Target, response regulator aspartate phosphatase H from Bacillus (possibly a single domain): MEKVLSSHVGLKINEWYYHIQRFNVPDAEAYKEEIKSMLDHMEENQDLLLYFSLMEFRHKLMLDYLNPLENGKERANFKELAMKIKRDQEKLTGLLVLLQFFLRHV

Starting antibody Fv, numbered sequentially along each chain: VH: EVQLVESGGGLVQPGGSLRLSCAASGFDIRYRRIHWVRQAPGKGLEWVASISVLIEKIYYADSVKGRFTISADTSKNTAYLQMNSLRAEDTAVYYCARVMDGNSGSNTQYLDYWGQGTLVTVSS VL: DIQMTQSPSSLSASVGDRVTITCRASQSISSGVAWYQQKPGKAPKLLIYSDSTLQSGVPSRFSGSRSGTDFTLTISSLQPEDFATYYCQQHDSSTRSLTFGQGTKVEIK

Co-folded model of the target and the binder:
């Protein structure tokens, strides 16, 4: 019955980034899983899914930095994913920048 | 332009397997939930399965649970339906369809674009 | 599970007639209902979502409404191109499944 608001998800993704920047892996993993659950319980929202995808990329970069030898095989798939996300980001750059601004200042 | 194209249908014997493909163009399947819906000859629409690729959420109808597996390959922008242990009652045209973006004010699973369908016939 | 029962299963009407198709949910649903049109040999086409909102490009002669557990699709002035089968659809948020009505075939005389 309770609706998950898109603004709540956006703020949670910002909090996820905060932990990524500090290399706080346990909290970053917990936020990632909470956000997946929130996205599954809200309306289909392509802009938030794109924002989630961009943050997932940053999360994988954090893990690669912390353990580069163990993640060597994943780098090939990671580069392909990063290129696809970058192309999608270019399509939505204006809207995504405005969305991030509003989510940070609400 | 948005397009979904199903392929992989055909004639198969009971107990056999078939893999259907849903090739998407004009949008990225990572950002839209995809549904499979089937229609037996002369009958109505029956939901089969769905996948949200990016968040890894998958659901099945009870009639296919354990026999069918939905998946996707984002590098090919394609969703798949692996159908195992096929039965005569699985005979149908299989459609894939995309969920409408909720940014339009929608907050449920409405299917705004459908493929043309691919026929699966399960017969001895 | 929530069942969607459509009535009538078929109907015949003349060009210009007002046509009403009803879909009844077996229990109260909070989500909106969608309506699809399917012509022979073609995929379904979304007409209406959220009970009453017209999809882009759909003629204004189509309308939808809700009263309790009854959902209606109305064609205010039937046209020859409206010969088709119509389906209602709901989404069960608890099971994440879709449920379609059994369909209503509209024949034009």
């Amino acid at each position: 019955m309770e609706k998950v608001l898109s603004s709540h998800v956006g703020l949670k993704i910002n909090e996820w980034y905060y932990h990524i920047q500090r290399f706080n892996v346990p909290d970053a993993e917990a936020y990632k899983e909470e956000i997946k659950s929130m996205l599954d319980h809200m309306e289909e929202n392509q802009d938030l899914l794109l924002y989630f995808s961009l943050m997932e990329f940053r999360h994988k970069l954090m893990l690669d930095y912390l353990n580069p030898l163990e993640n060597g095989k994943e780098r090939a798939n990671f580069k392909e994913l990063a290129m696809k996300i970058k192309r999608d980001q270019e399509k939505l750059t204006g809207l995504l920048v405005l969305l991030q601004f509003f989510l940070r200042h609400v | 332009e948005v397009q979904l194209v199903e392929s992989g249908g055909g004639l198969v014997q009971p107990g056999g397997s078939l893999r259907l493909s849903c090739a998407a163009s004009g949008f990225d399947i990572r950002y839209r939930r995809i549904h499979w819906v089937r229609q037996a000859p002369g009958k109505g629409l029956e939901w089969v399965a769905s996948i949200s690729v990016l968040i890894e959420k998958i659901y099945y109808a009870d009639s296919v649970k354990g026999r069918f597996t939905i998946s996707a390959d984002t590098s090919k922008n394609t969703a798949y339906l692996q159908m195992n242990s096929l039965r005569a009652e699985d005979t149908a045209v299989y459609y894939c369809a995309r969920v409408m973006d909720g940014n339009s004010g929608s907050n449920t699973q409405y299917l705004d674009y459908w493929g043309q369908g691919t026929l699966v016939t399960v017969s001895s | 599970d929530i069942q969607m029962t459509q009535s009538p299963s078929s109907l015949s009407a003349s060009v210009g007639d007002r046509v009403t198709i009803t879909c009844r949910a077996s229990q109260s649903i909070s989500s909106g209902v969608a309506w699809y049109q399917q012509k022979p040999g073609k995929a379904p086409k979304l007409l209406i979502y959220s009970d009453s909102t017209l999809q882009s490009g759909v003629p204004s002669r189509f309308s939808g409404s809700r009263s309790g557990t009854d959902f209606t699709l109305t064609i205010s002035s039937l046209q020859p191109e409206d010969f088709a089968t119509y389906y209602c659809q709901q989404h069960d948020s608890s099971t994440r499944s879709l449920t379609f009505g059994q369909g209503t075939k509209v024949e034009i005389k």

All structures and binding outcomes here are computed predictions, untested by experiment.

## Variant 1

In the heavy-chain K57R variant, the predicted bond with the target was stronger than in the starting design. In CDR-H2, lysine had only rested against target D40. Arginine formed a salt bridge with it and also packed against target K36, probably helped by its longer reach and broad charged tip. This became the running best.

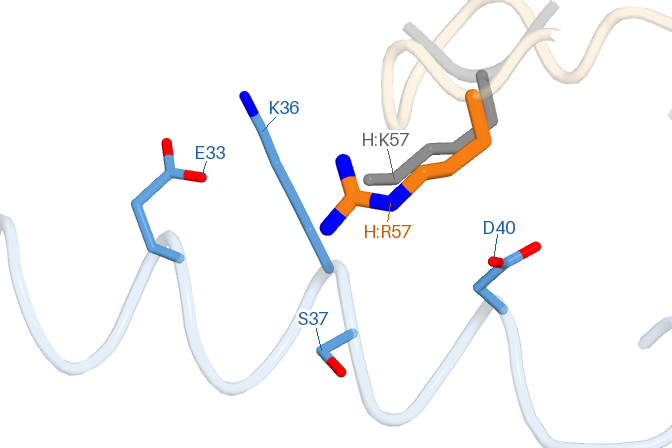
Heavy-chain K57R near target E33, K36 and D40, with the old side chain gray, the new one orange and target residues blue. Dashes in these pictures mark polar contacts in a single prediction; a bond that most other predictions lack is treated as absent in the text.

## Variant 2

Under heavy-chain Y31F/M100H/G102Y/S106Y, predicted affinity moved downward, and the running best stayed. In CDR-H1, F31 still packed against target L49 and L50 but lacked the hydroxyl that had bonded to target D88. In CDR-H3, Y102 lost glycine's backbone hydrogen bond with target E44, while positions 100 and 106 remained peripheral. Either lost bond could have mattered.

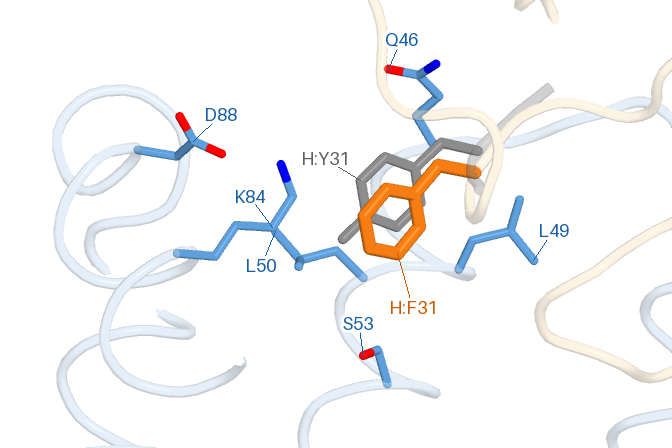
Heavy-chain Y31F near target L49, L50 and D88.

## Variant 3

As a result of heavy-chain L54S/D101R/G102Y/S106K, much predicted affinity was lost, and the variant was dropped. It could not be placed reliably on the target. Previously, L54 had packed against target L49, F52 and S53, while D101 and G102 had bonded to the target backbone. No single replacement could be blamed.

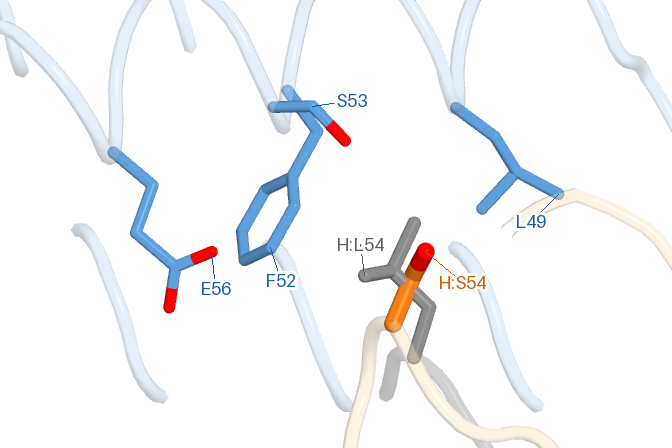
Heavy-chain L54S near target L49, F52 and S53.

## Variant 4

Heavy-chain R30Y/S52K/L54V/S106Y probably made a better binder, and became the running best. R30 had paired with target D88 but sat near the positive target K84 and R87. Y30 instead packed against K84 and bonded to target S53, plausibly relieving repulsion.

Where serine had made no stable contact, K52 reached the target L39 backbone and L49. The smaller V54 kept only target L49, and Y106 gained packing against target M1 and L5. The credit belonged to the set.

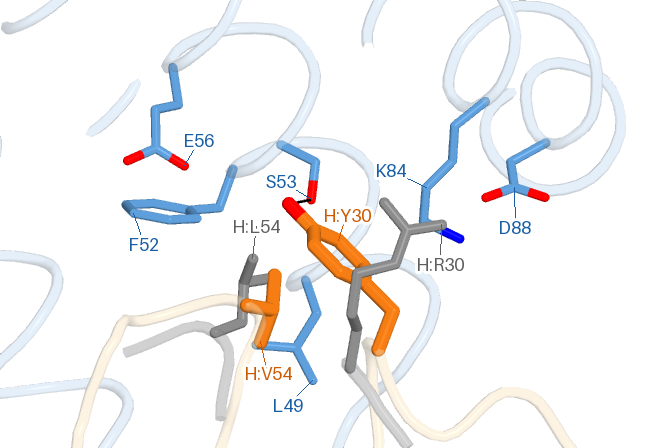
Heavy-chain L54V and R30Y near target L49, F52, S53 and K84.

## Variant 5

In the variant combining heavy-chain K52P/D101F with light-chain R96Q, the predicted bond was far weaker than in the running best. No dependable binding pose emerged, and it was discarded. Proline could not donate K52's hydrogen bond to target L39, and glutamine could not reproduce light-chain R96's salt bridge with target D40. F101 added bulk where aspartate had only grazed target E44.

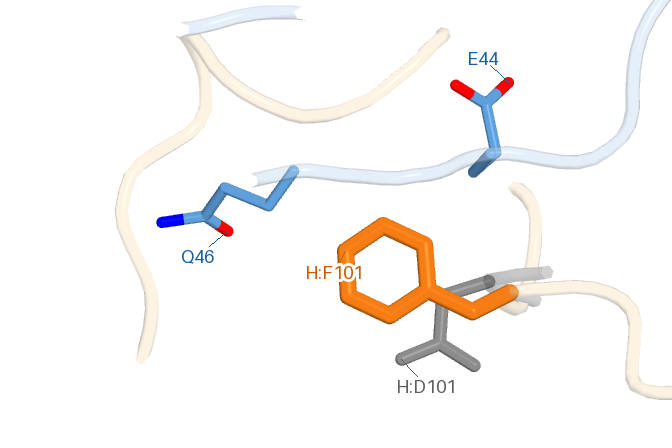
Heavy-chain D101F, laid onto the earlier pose, near target E44 and Q46.

## Variant 6

Under heavy-chain V54S, predicted affinity moved sharply downward, so valine stayed. It had packed against target L49, whereas serine merely brushed L49, F52 and their neighbours. New hydrogen bonds from CDR-H3 did not compensate. This hydrophobic patch of helix appeared to need a nonpolar partner.

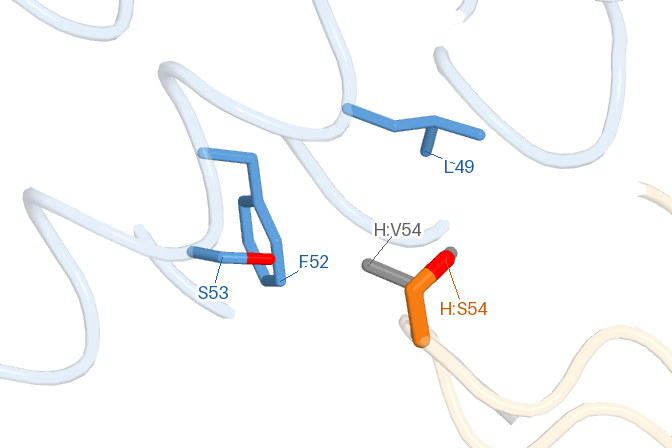
Heavy-chain V54S near target L49, F52 and S53.

## Variant 7

As a result of heavy-chain K52H, much predicted affinity was gained, giving a new running best. Histidine kept the packing against target L49 and exchanged lysine's bond to the target L39 backbone for one to target E44. Heavy-chain R33 took over the L39 bond. A compact polar ring likely suited this spot between a leucine and an acid.

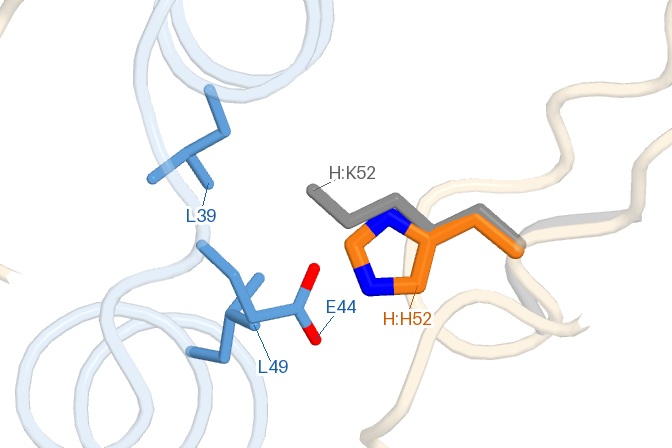
Heavy-chain K52H near target L39, E44 and L49.

## Variant 8

Heavy-chain Y30R/S104Y/T108I probably made a far worse binder, with no credible pose, and was set aside. Y30 had packed against target K84 and bonded to target E56, and arginine may have restored the earlier repulsion. Tyrosine replaced the small S104, which had bonded to target K3 and E43. T108 had been marginal.

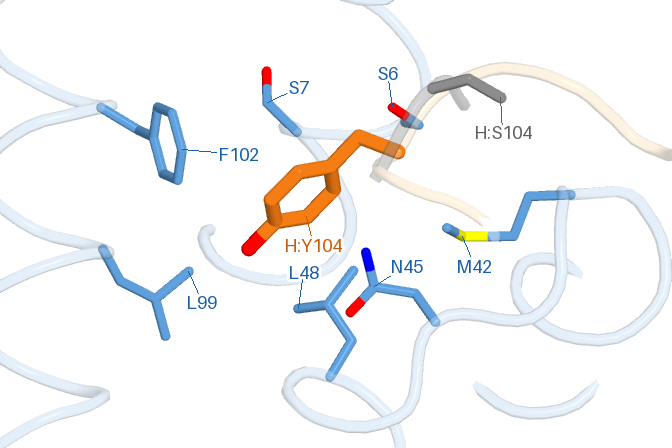
Heavy-chain S104Y near target S6, S7, M42 and N45.

## Variant 9

In the heavy-chain R33E/Y59T/Y106S/Y110S variant, the predicted bond was far weaker than in the running best, which was kept. The complex could not be modelled with confidence. R33 had formed a salt bridge with target E44, so glutamate there would likely be repelled. The replacements also removed the rings that had packed against target D40 (Y59) and K3 (Y106), while Y110 had hardly engaged.

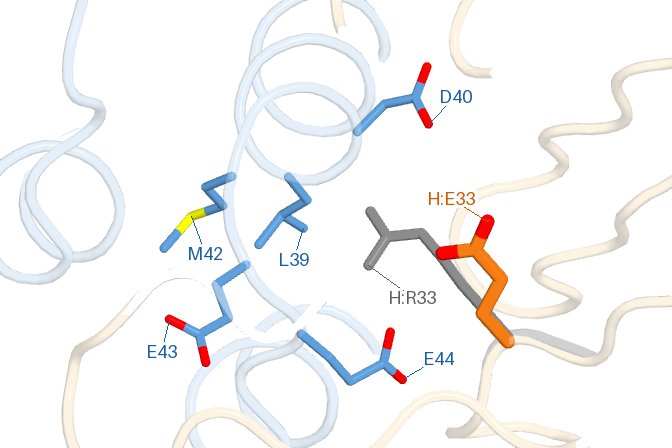
Heavy-chain R33E, laid onto the earlier pose, near target D40, E43 and E44.

## Variant 10

Under heavy-chain D101A, predicted affinity hardly moved, and the running best stayed. Aspartate had packed against target Q46 and bonded to its backbone. Alanine lost that bond but packed against both Q46 and target E44, apparently an even trade.

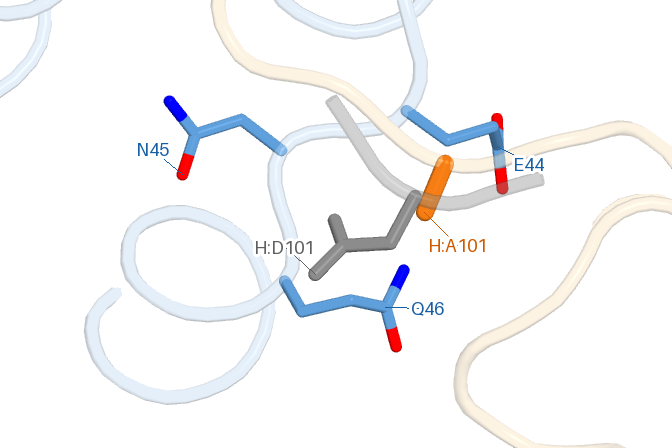
Heavy-chain D101A near target E44, N45 and Q46.

## Variant 11

As a result of heavy-chain Y30M/Y31Q/G105T, much predicted affinity was lost, and the variant was dropped without a reliable pose. The CDR-H1 rings had covered target K84, L49 and L50, which flexible side chains might do less well. G105 had paired backbone to backbone with target V4, an approach that branched threonine might hinder.

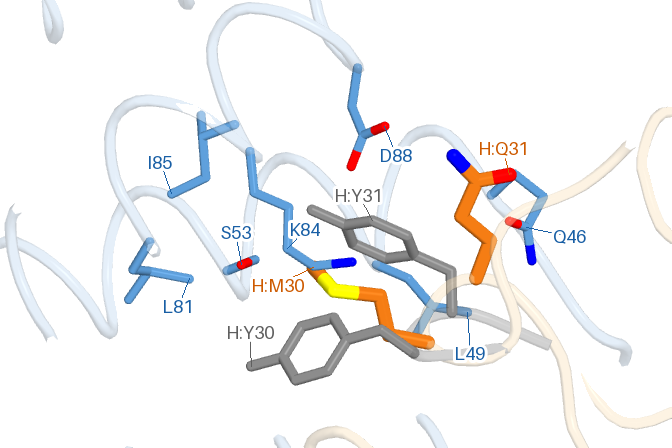
Heavy-chain Y31Q and Y30M, laid onto the earlier pose, near target L49, S53 and K84.

## Variant 12

Heavy-chain Q109E probably made a far worse binder, so glutamine stayed. Neither residue made a lasting target contact, leaving no direct explanation. Elsewhere, heavy-chain R33 lost its links to target L39 and its salt bridge with target E44, which heavy-chain R32 picked up. The added charge may have acted indirectly, through CDR-H3.

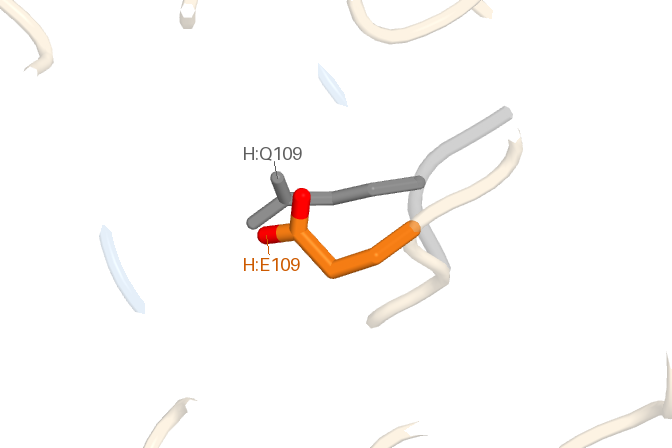
Heavy-chain Q109E, with no target residue close enough to draw.

## Variant 13

In the heavy-chain N107K variant, the predicted bond was far weaker than in the running best, and lysine was not kept. Asparagine had packed against target H41, but lysine found no steady partner despite nearby acids. Hydrogen bonds from heavy-chain H52, S104 and G105 also disappeared, suggesting that the long side chain unsettled the loop's fit.

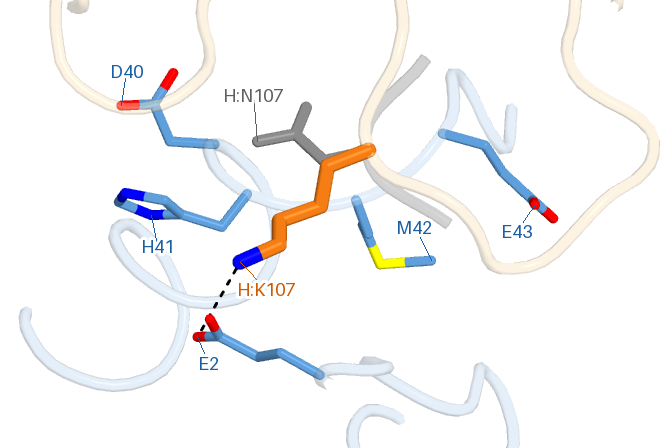
Heavy-chain N107K near target D40, H41 and E43.

## Variant 14

Under heavy-chain Y31M/H52N/Y106F, predicted affinity moved steeply downward, and the running best stood. M31 preserved tyrosine's contacts with target Q46, L49 and L50. N52, however, lost histidine's hold on target E44 and L49, and F106 kept its backbone bond with target E43 but left target K3. Position 52 was a plausible, unproven cause.

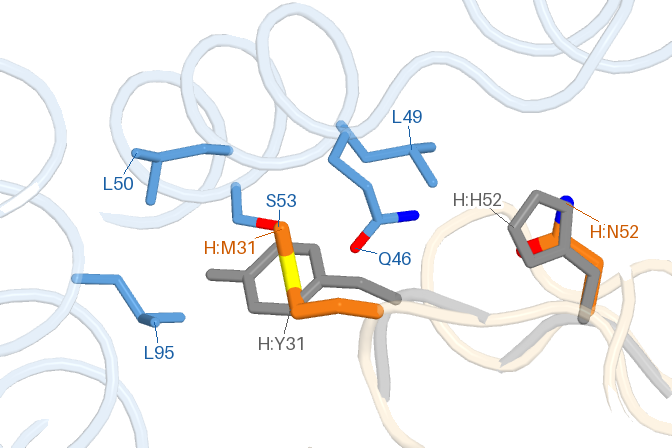
Heavy-chain Y31M and H52N, with the old binder laid onto the new pose, near target Q46, L49 and L50.

## Variant 15

As a result of heavy-chain T108N, predicted affinity was neither clearly gained nor lost, so threonine stayed. It had only skimmed target E43, whereas asparagine packed against it and formed a hydrogen bond. Meanwhile, heavy-chain V54 lost contact with target L49, perhaps offsetting the gain.

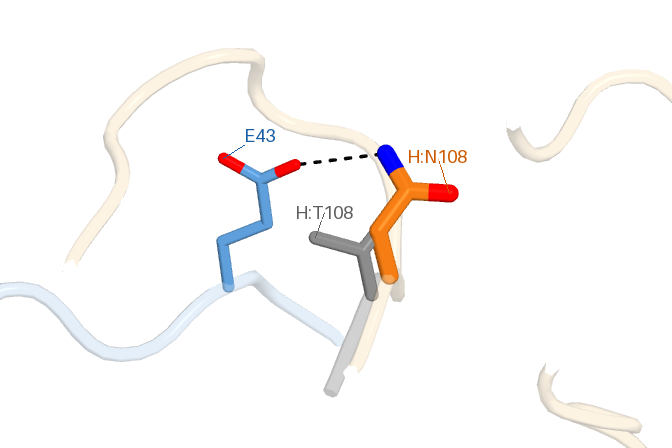
Heavy-chain T108N near target E43.

## Variant 16

Heavy-chain D101A/N107D with light-chain S31G probably made a better binder, and became the running best. A101 again traded its bond to target Q46 for packing against target E44. D107, similar in size to asparagine, stayed against target H41, and light-chain G31 newly grazed target M1.

Heavy-chain R32 gained a salt bridge with E44, while heavy-chain H52 switched from bonding to E44 to packing against it. Since D101A alone had been neutral, the gain presumably needed at least one of the other replacements.

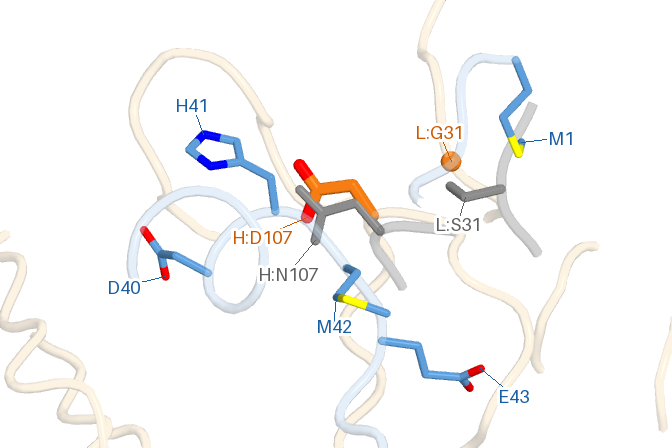
Heavy-chain N107D and light-chain S31G near target M1, D40 and H41.

## Variant 17

In the heavy-chain Y31D/V54T/E56T/G102F variant, the predicted bond was far weaker than in the running best, and the variant was discarded with no trustworthy pose. Polar residues replaced Y31 and V54, which had covered target L49, L50 and F52. Threonine removed heavy-chain E56's salt bridge with target K36, though also its proximity to the like-charged target E56. Phenylalanine may have crowded G102's backbone pairing with target E44 and N45.

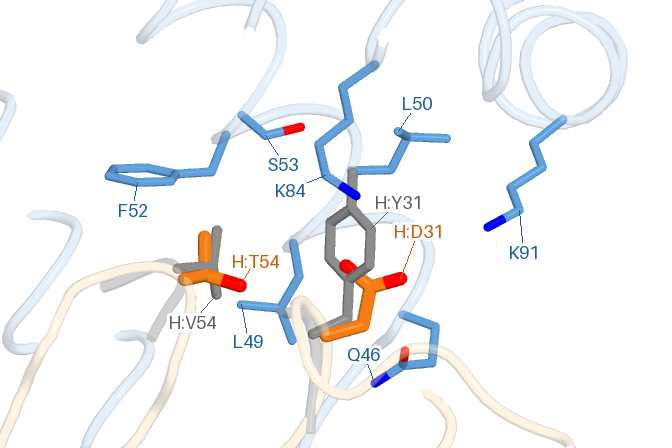
Heavy-chain Y31D and V54T, laid onto the earlier pose, near target L49, L50 and F52.

## What the predictions favored

Variant 16 was the best overall, with a confidently modelled interface and far stronger predicted binding than the start. It carried heavy-chain R30Y/S52H/L54V/K57R/D101A/S106Y/N107D and light-chain S31G.

Final design: VH: EVQLVESGGGLVQPGGSLRLSCAASGFDIYYRRIHWVRQAPGKGLEWVASIHVVIERIYYADSVKGRFTISADTSKNTAYLQMNSLRAEDTAVYYCARVMAGNSGYDTQYLDYWGQGTLVTVSS VL: DIQMTQSPSSLSASVGDRVTITCRASQSISGGVAWYQQKPGKAPKLLIYSDSTLQSGVPSRFSGSRSGTDFTLTISSLQPEDFATYYCQQHDSSTRSLTFGQGTKVEIK

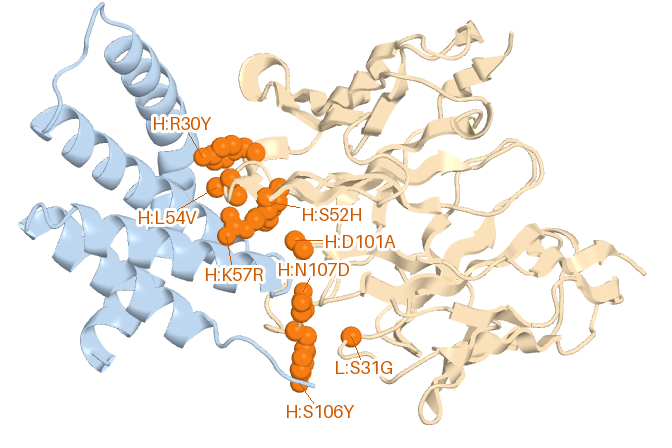
The final complex, with the target pale blue, the binder pale orange and side chains that differ from the start as orange spheres.

The predictions favored arginines facing the target's acidic E33, D40 and E44, supplied by heavy-chain R32, R33 and R57 and light-chain R96. Target L49, L50 and F52 were best met by heavy-chain Y31, the H52 ring and nonpolar V54 and I55. Target K84 suited heavy-chain Y30 and the acidic D28.

In heavy-chain CDR-H3, the favored designs kept small residues at 102, 104 and 105, whose backbones bonded to target E43, E44, N45 and V4. They also had tyrosine at 106 against the target's N-terminus and a short polar residue at 107 against target H41. Alanine at 101 and asparagine at 108 were tolerated.

The clearest replacements to avoid, each tested alone, were heavy-chain V54S, N107K and Q109E. Bulky residues at the CDR-H3 glycines, loss of the CDR-H1 tyrosines and removal of heavy-chain R33 or light-chain R96 also fared poorly in the predictions, though only in combination with other changes.